Interviewer: A phenylalanine sits almost at the C-terminal tip of our target, the dihydrolipoyllysine-residue succinyltransferase component of the 2-oxoglutarate dehydrogenase complex from Pseudomonadota.

The target sequence is MRVIGMRRRIAENMAAAKRHIPHFTYVDEIDVTALEAMRADLNAHRGERPKLTLLPLLIVAMCRTLPDFPMLNARYDDEAGVVTRAGRVHVGMATQTDAGLTVPVIRDAQDRNVWQLATEIARLAGAARASKLTPQELGGGTITVTSLGPLGGIATTPVINRPEVAIIGPNKIVERPVFRGDDIVRAKLMNLSISCDHRVVDGWDAASYVQALKTYLETPVLLFAD

The starting minibinder, 80 residues long, is HVRILAAERRRARGNALAAYQLRLNNGTAIVVVLPGDRDSRLFLAQRDRRGEVVRQASAAVPLDFTLRDVVEAASRLLNQ

Predicted structure:
């Protein structure tokens, strides 16, 4: 079977990313019990607003942490050997459509609250499925998030959306008993993957960034206060 | 017993509407946030000296809530 059209573009883009980018992936476990409780309470009072998934909360966490990790919010020009760090956070949202994978961009994510993010996510996902994304909505991402939702595994090693240098994959949430001191308690656990371009990002940077995300995601009130 | 010594408004982040910190007499604190564009619910977490969340809750407040409403919500959290 010949690979043509959108599938050929996806194949060429992914092959180029793997050819040019020396990938590595770091994964750590995050206790999202408090985060999921906050999300449930917000959704119980959402009114007419779109249902709040995990993604808006993760994007807020990214916007809080990326200023301290500017190497992750960057693009690499292979030909020039130049890294460009962005002052703003434009989050690519990997979206599966009938025509293939597309990555609409949430522009200026740092300027949006969780409900504005939820609304924009819903809008871009709808436009992607209707094949109505504009060129402005498809370009200029600085970092990408990709999720398989309920089909997600324990951990992923996502392919970077070239020429960006990092991609974040929240994995499926599972409930497990965990120890808290001498007690055993029920916790909701989520592995978080980050794939990085090792030409730009060292393992220490990736690990430190995930620890910064973990601090916020495990204590979600801190997302919204100093 | 554990009491609120001081309450102060903090810089809100993530484009949240409001944030507060309440210092307790045992050296720990409660962080309180309103994380939305029109939400009338406070989210509260008490953190121990190591930064671990030991209690959390949410509480409804009127749109014109005051610092007193924040302190009252925090007091209810402490009595859980």
């Amino acid at each position: 079977m010949r690979v043509i059209g959108m599938r050929r573009r996806i194949a060429e883009n992914m092959a180029a990313a793997k050819r040019h980018i020396p990938h590595f992936t770091y994964v750590d476990e995050i206790d999202v019990t408090a985060l999921e409780a906050m999300r449930a309470d917000l959704n119980a009072h959402r009114g007419e607003r779109p249902k709040l998934t995990l993604l808006p909360l993760l994007i807020v966490a990214m916007c809080r942490t990326l200023p301290d990790f500017p190497m992750l919010n960057a693009r690499y020009d292979d030909e020039a050997g130049v890294v460009t760090r962005a002052g703003r956070v434009h989050v690519g949202m990997a979206t599966q459509t009938d025509a293939g994978l597309t990555v609409p961009v949430i522009r200026d994510a740092q300027d949006r609250n969780v409900w504005q993010l939820a609304t924009e996510i819903a809008r871009l996902a709808g436009a992607a499925r209707a094949s109505k994304l504009t060129p402005q909505e498809l370009g200029g991402g600085t970092i990408t998030v990709t999720s398989l939702g309920p089909l997600g595994g324990i951990a992923t090693t996502p392919v970077i959306n070239r020429p960006e240098v990092a991609i974040i994959g929240p994995n499926k949430i599972v409930e497990r008993p965990v120890f808290r001191g001498d007690d055993i308690v029920r916790a909701k656990l989520m592995n978080l993957s980050i794939s990085c371009d090792h030409r730009v990002v060292d393992g220490w940077d990736a690990a430190s960034y995930v620890q910064a995300l973990k601090t916020y995601l495990e204590t979600p009130v801190l997302l919204f206060a100093d | 017993h554990v009491r609120i010594l001081a309450a102060e408004r903090r810089r809100a982040r993530g484009n949240a509407l409001a944030a507060y910190q309440l210092r307790l007499n045992n050296g720990t604190a409660i962080v309180v946030v309103l994380p939305g564009d029109r939400d009338s619910r406070l989210f509260l977490a008490q953190r121990d000296r190591r930064g671990e969340v030991v209690r959390q809750a949410s509480a409804a407040v009127p749109l014109d809530f005051t610092l007193r409403d924040v302190v009252e919500a925090a007091s209810r959290l402490l009595n859980q």

How do they meet?

Designer: Binder strands and loops lie against the target's Val221 and that phenylalanine, Phe224, reaching its terminal Asp226 and the helix bearing Met38 and Asp41. Every structure here is a prediction, and every effect on binding is computed from it, not measured. Each step is compared with the parent sequence, the best design so far.

Interviewer: What does A19S do?

Designer: It is predicted to be very damaging. The binder's Ala19 rests on target Ala225, and with serine no reliable complex emerges. A hydroxyl probably suits this small nonpolar contact poorly.

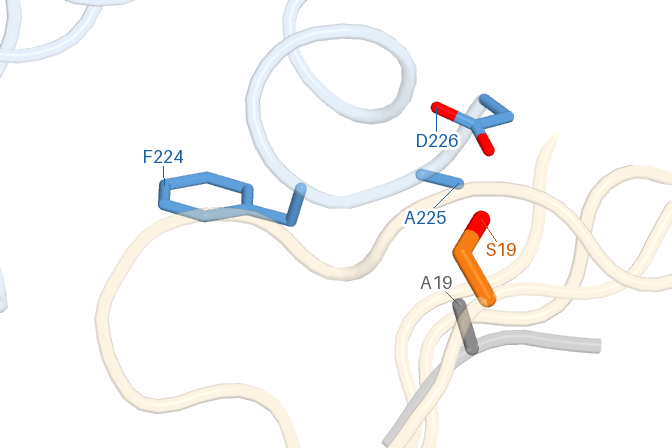
A19S near target Phe224, Ala225 and Asp226, with the old side chain gray, the new one orange and target residues blue. Dashes in these pictures mark polar contacts in a single prediction; the text counts only contacts that most of the models share.

Interviewer: And P35Y?

Designer: Computed binding goes down sharply, leaving the placement uncertain. Binder Pro35 touches target Phe224 from a strand. Tyrosine could in principle stack there, but may be too large for the space.

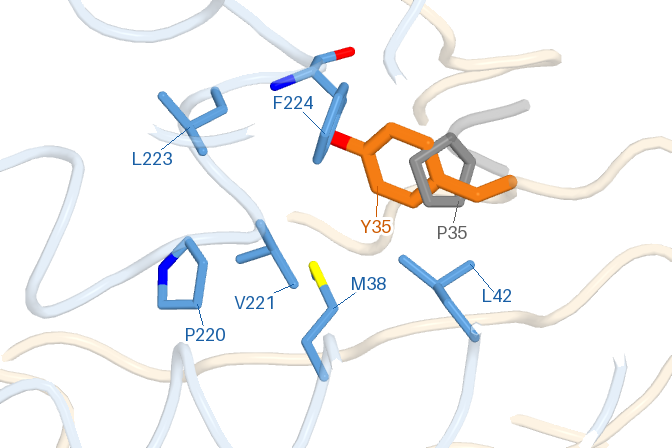
P35Y overlaid on the parent pose near target Leu42, Val221 and Phe224.

Interviewer: What about R41K+F43N?

Designer: That is expected to be a much weaker binder. In the parent, binder Arg41 hydrogen-bonds to target His45, while binder Phe43 covers target Met38, Asp41 and Leu42. Lysine keeps the charge, but asparagine gives up the hydrophobic ring. The variant has no dependable pose, and either edit could be responsible.

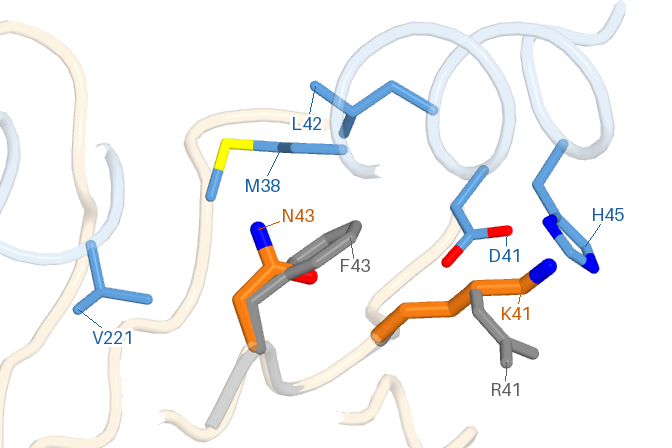
R41K+F43N beside target Met38, Asp41, Leu42 and His45.

Interviewer: How does A16G+D37N fare?

Designer: The pair is predicted to be severely damaging, with no convincing docking. Glycine removes the binder methyl group that meets target Phe224, and asparagine removes the charge that pairs with target Arg49. Both losses could matter.

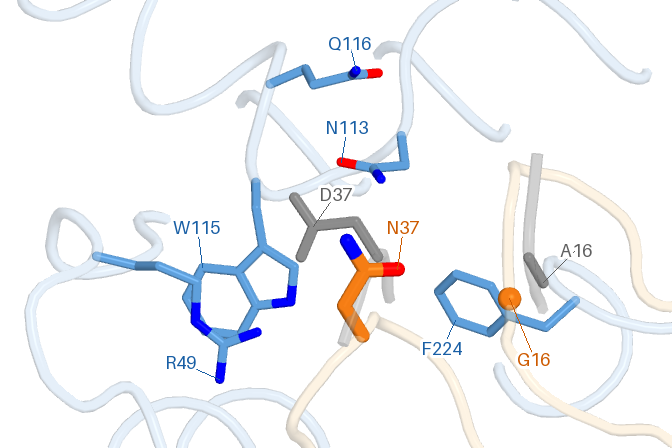
A16G+D37N with target Arg49, Trp115 and Phe224.

Interviewer: Next comes A45E.

Designer: Computed binding goes far down, and the model cannot settle on a complex. Binder Ala45 lies against target Val221, so glutamate presumably forces both bulk and charge onto a hydrophobic surface.

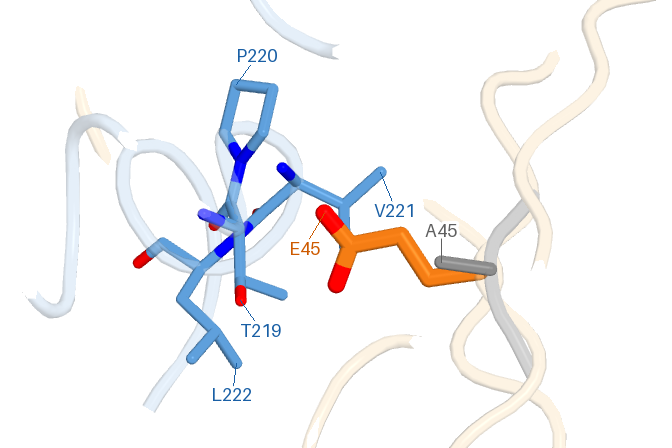
A45E near target Thr219, Pro220, Val221 and Leu222.

Interviewer: What happens with S58H?

Designer: A far weaker binder is expected. The binder's Ser58 hydrogen-bonds to target Asp41. Histidine can donate a hydrogen bond too, but its ring may not fit at that short distance, and no trustworthy pose results.

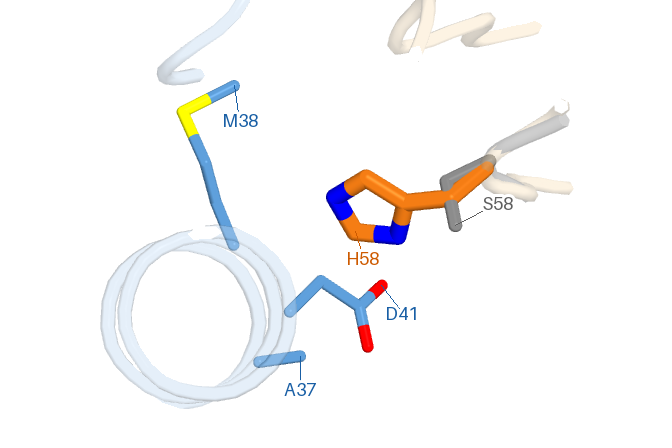
S58H beside target Ala37, Met38 and Asp41.

Interviewer: And R11H+R13Q?

Designer: Together they are predicted to be highly damaging, with the binder's position unresolved. Binder Arg11 makes a backbone hydrogen bond to target Asp226. Binder Arg13, despite the nearby positive charge of target Arg64, forms a salt bridge with Asp226 and a backbone hydrogen bond with Phe224. Glutamine cannot make that salt bridge, a plausible cause, though neither edit is isolated.

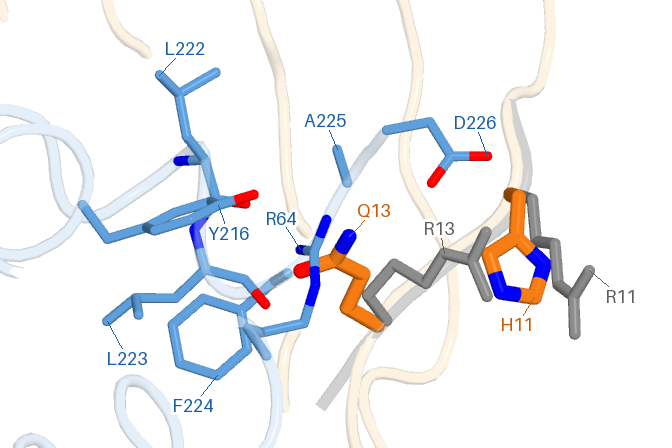
R11H+R13Q near target Arg64, Phe224 and Asp226.

Interviewer: What comes of D37E+F43L?

Designer: Computed binding goes down steeply, although both edits are conservative. Glutamate lengthens the binder's acidic partner for target Arg49, and leucine offers less surface to target Met38 and Leu42. Shape may matter as much as chemical class, but without a credible complex that remains a guess.

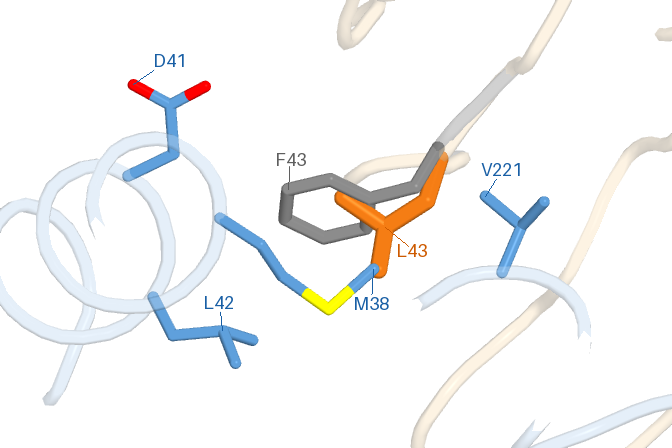
F43L with target Met38, Asp41, Leu42 and Val221.

Interviewer: How about R10W+R38Y?

Designer: This variant is expected to be a much weaker binder, and it finds no clear pose. Binder Arg10 only grazes target Asp226, and binder Arg38 sits near the like charge of target Arg49. Removing that repulsion might seem helpful, so the contacts do not explain the loss.

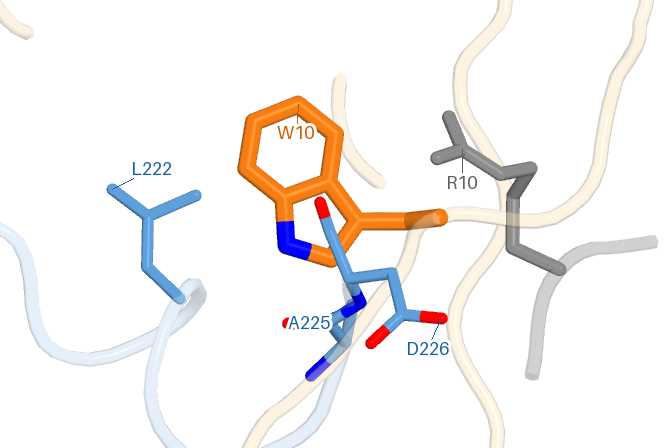
R10W near target Leu222, Ala225 and Asp226.

Interviewer: What does H1P do?

Designer: It is predicted to be advantageous, and the variant becomes the parent sequence. Neither histidine nor proline at the binder's N terminus makes lasting contact with the target, so the interface offers no explanation.

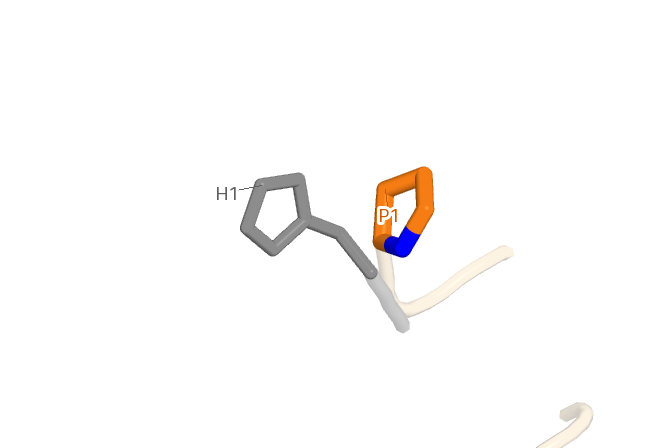
H1P, with no target residue close enough to draw.

Interviewer: Then N15D+A19S?

Designer: Computed binding goes down a long way. Binder Asn15 hydrogen-bonds to the target backbone at Gln110 and Arg112; aspartate instead touches target Asn113 and hydrogen-bonds to Trp115. Binder Ser19 hardly reaches target Ala225. Since A19S was predicted to be damaging alone, it is the likelier culprit.

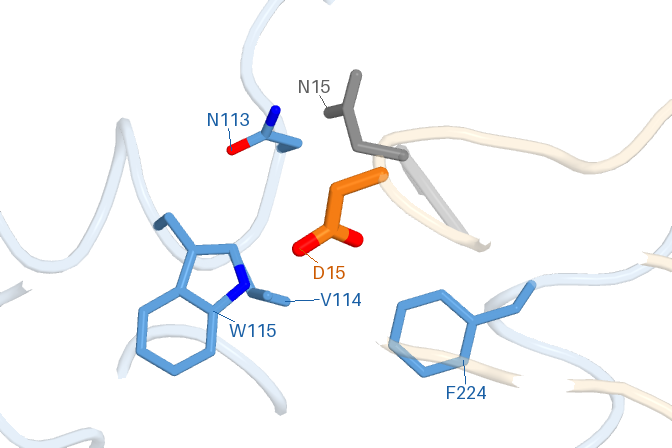
N15D beside target Asn113, Val114, Trp115 and Phe224.

Interviewer: And A19Q+V53I?

Designer: The prediction is strongly damaging, with no well-defined complex. Binder Ala19 meets target Ala225, and binder Val53 meets target Thr219. Both side chains grow, so crowding is possible at either. As with serine, a polar group at position 19 may also be unwelcome.

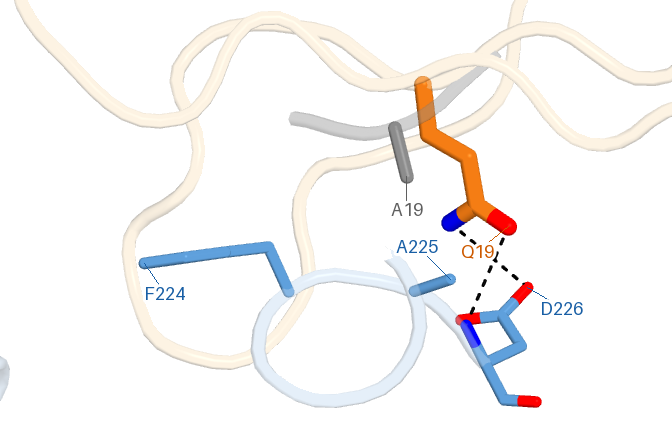
A19Q near target Phe224, Ala225 and Asp226.

Interviewer: What about N15D+I30T?

Designer: That is expected to be a much stronger binder, and it becomes the parent sequence. Binder Asp15 again trades the hydrogen bonds to the target backbone for one to Trp115, whose indole NH suits a carboxylate. Binder Thr30 touches target Val221, whereas isoleucine had no stable contact.

The pose also shifts. Binder Val32 now covers target Val221 and Phe224, and binder Leu34 reaches target Leu42. Meanwhile binder Val31 leaves Val221, and binder Ala16 and Val33 leave Phe224. This repacking may underlie the gain, but neither edit appears alone, so the credit stays with the pair.

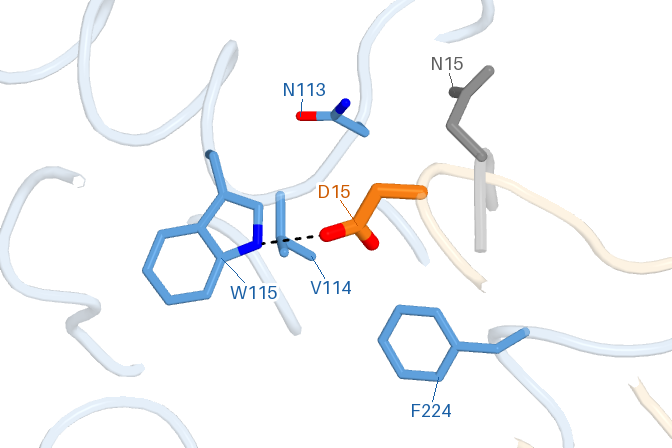
N15D with target Asn113, Val114, Trp115 and Phe224, the old binder overlaid on the new pose.

Interviewer: How does R11Q+D15E compare?

Designer: It is predicted to be tolerated, with no real change, so the parent stays. Binder Gln11 keeps the hydrogen bond to target Asp226, which needs only backbone atoms. Binder Glu15 loses the hydrogen bond to target Trp115 but still touches it, and adds contacts with Val114 and Phe224, perhaps in compensation. Binder Gly36 also loses its backbone bond to target Arg49.

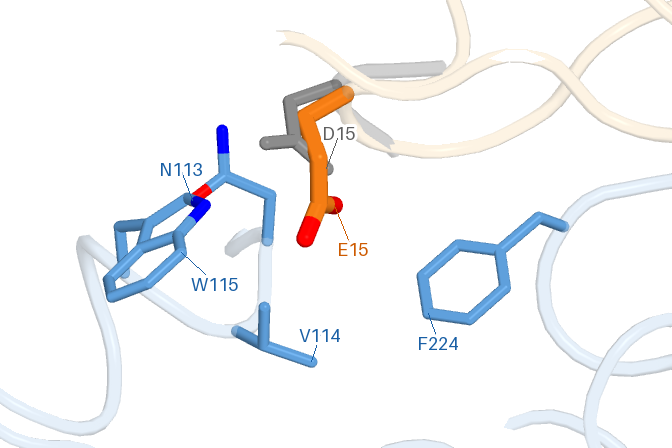
D15E beside target Asn113, Val114, Trp115 and Phe224.

Interviewer: And D39N?

Designer: Computed binding stays about level, and the edit is not kept. Binder Asp39 paired with target Arg49 in the starting design, but now merely brushes target His45, as does asparagine. Its charge seems dispensable in this pose.

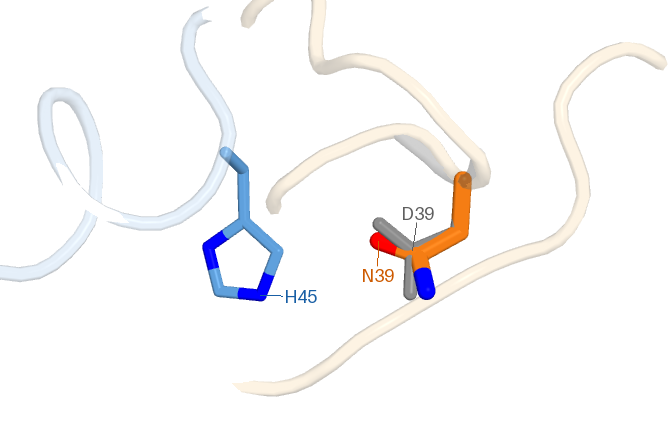
D39N next to target His45.

Interviewer: What does T28S change?

Designer: Little: it is predicted to be tolerated, and the parent stands. Neither residue at binder position 28 engages the target consistently. Binder Asp15 gains a hydrogen bond to the backbone of target Val114, without evident benefit.

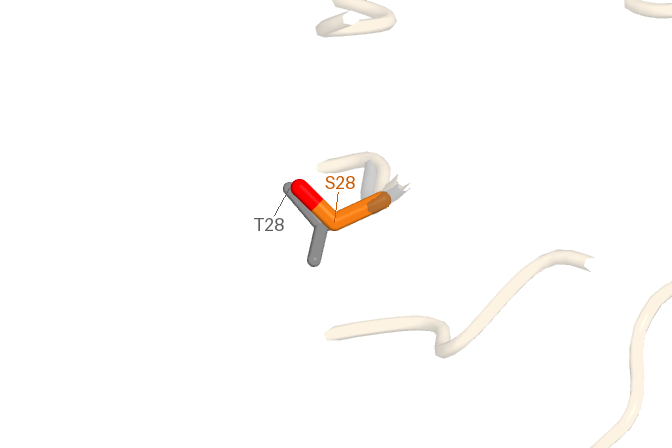
T28S, with no target residue within drawing range.

Interviewer: What about Q56N?

Designer: It is expected to be neither a stronger nor a weaker binder, so it is left out. Binder Gln56 touches target Ala34 and Thr219 and hydrogen-bonds to the Glu218 backbone. The shorter asparagine keeps only Ala34, but binder Val53 picks up Thr219, possibly offsetting the loss.

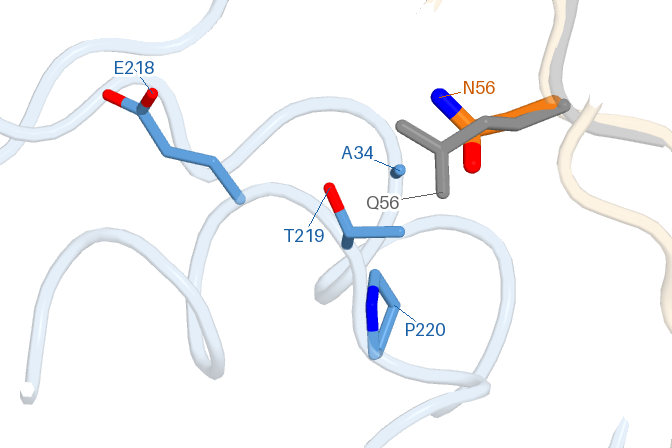
Q56N near target Ala34, Glu218, Thr219 and Pro220.

Interviewer: And R41Y+S58D?

Designer: Computed binding goes down heavily. In the parent, binder Arg41 forms a salt bridge with target Asp41 and hydrogen-bonds to target His45, while binder Ser58 also bonds to that aspartate. The edits remove a positive charge and add a negative one beside it, which probably repels, though their effects cannot be separated. The pose shifts, neither new residue holds a contact, and binder Phe43 loses target Leu42.

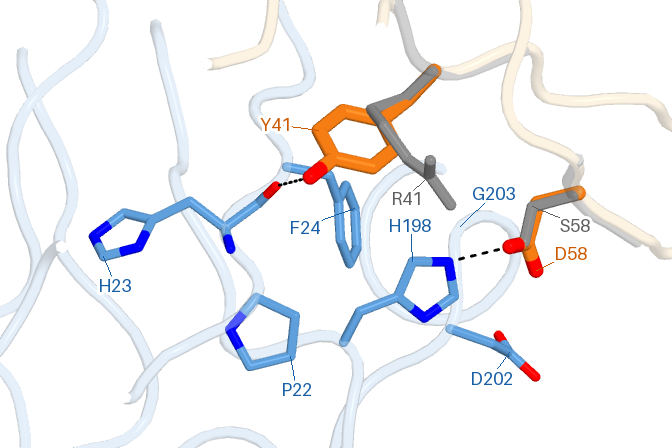
R41Y+S58D with target Pro22, His23, Phe24, His198 and Asp202, the old binder overlaid on the new pose.

Interviewer: Which design comes out best?

Designer: The one carrying H1P+N15D+I30T. It is expected to be a far stronger binder than the start, and its interface is predicted with confidence.

Its sequence is PVRILAAERRRARGDALAAYQLRLNNGTATVVVLPGDRDSRLFLAQRDRRGEVVRQASAAVPLDFTLRDVVEAASRLLNQ

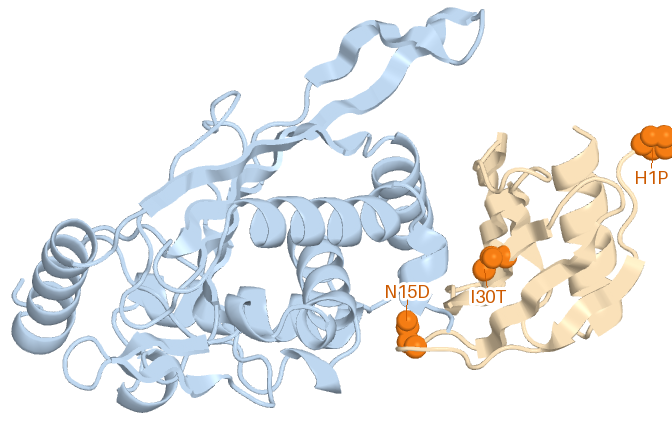
The final complex, with the target pale blue, the binder pale orange and the changed side chains as orange spheres.

Interviewer: So what does this target want from a binder?

Designer: The predictions favor hydrophobic cover for target Val221, Phe224, Leu42 and Met38, supplied by binder Val32, Leu34 and Phe43, with Thr30 alongside and a small Ala19 against target Ala225.

Around that core, they favor matched polar partners: binder Arg13 for target Asp226, binder Arg41 and Ser58 for target Asp41, and aspartate or glutamate at binder position 15 beside target Trp115. Several of these preferences rest on paired edits and are less certain. Binder positions 11, 28, 39 and 56 accept the modest replacements tried in the final pose.

The predictions disfavor polar residues at binder position 19 and, at least in the starting pose, tyrosine at 35, glutamate at 45 and histidine at 58. They also argue against shrinking binder Phe43, or putting negative charge where positive charge and hydrogen-bond donors should face target Asp41.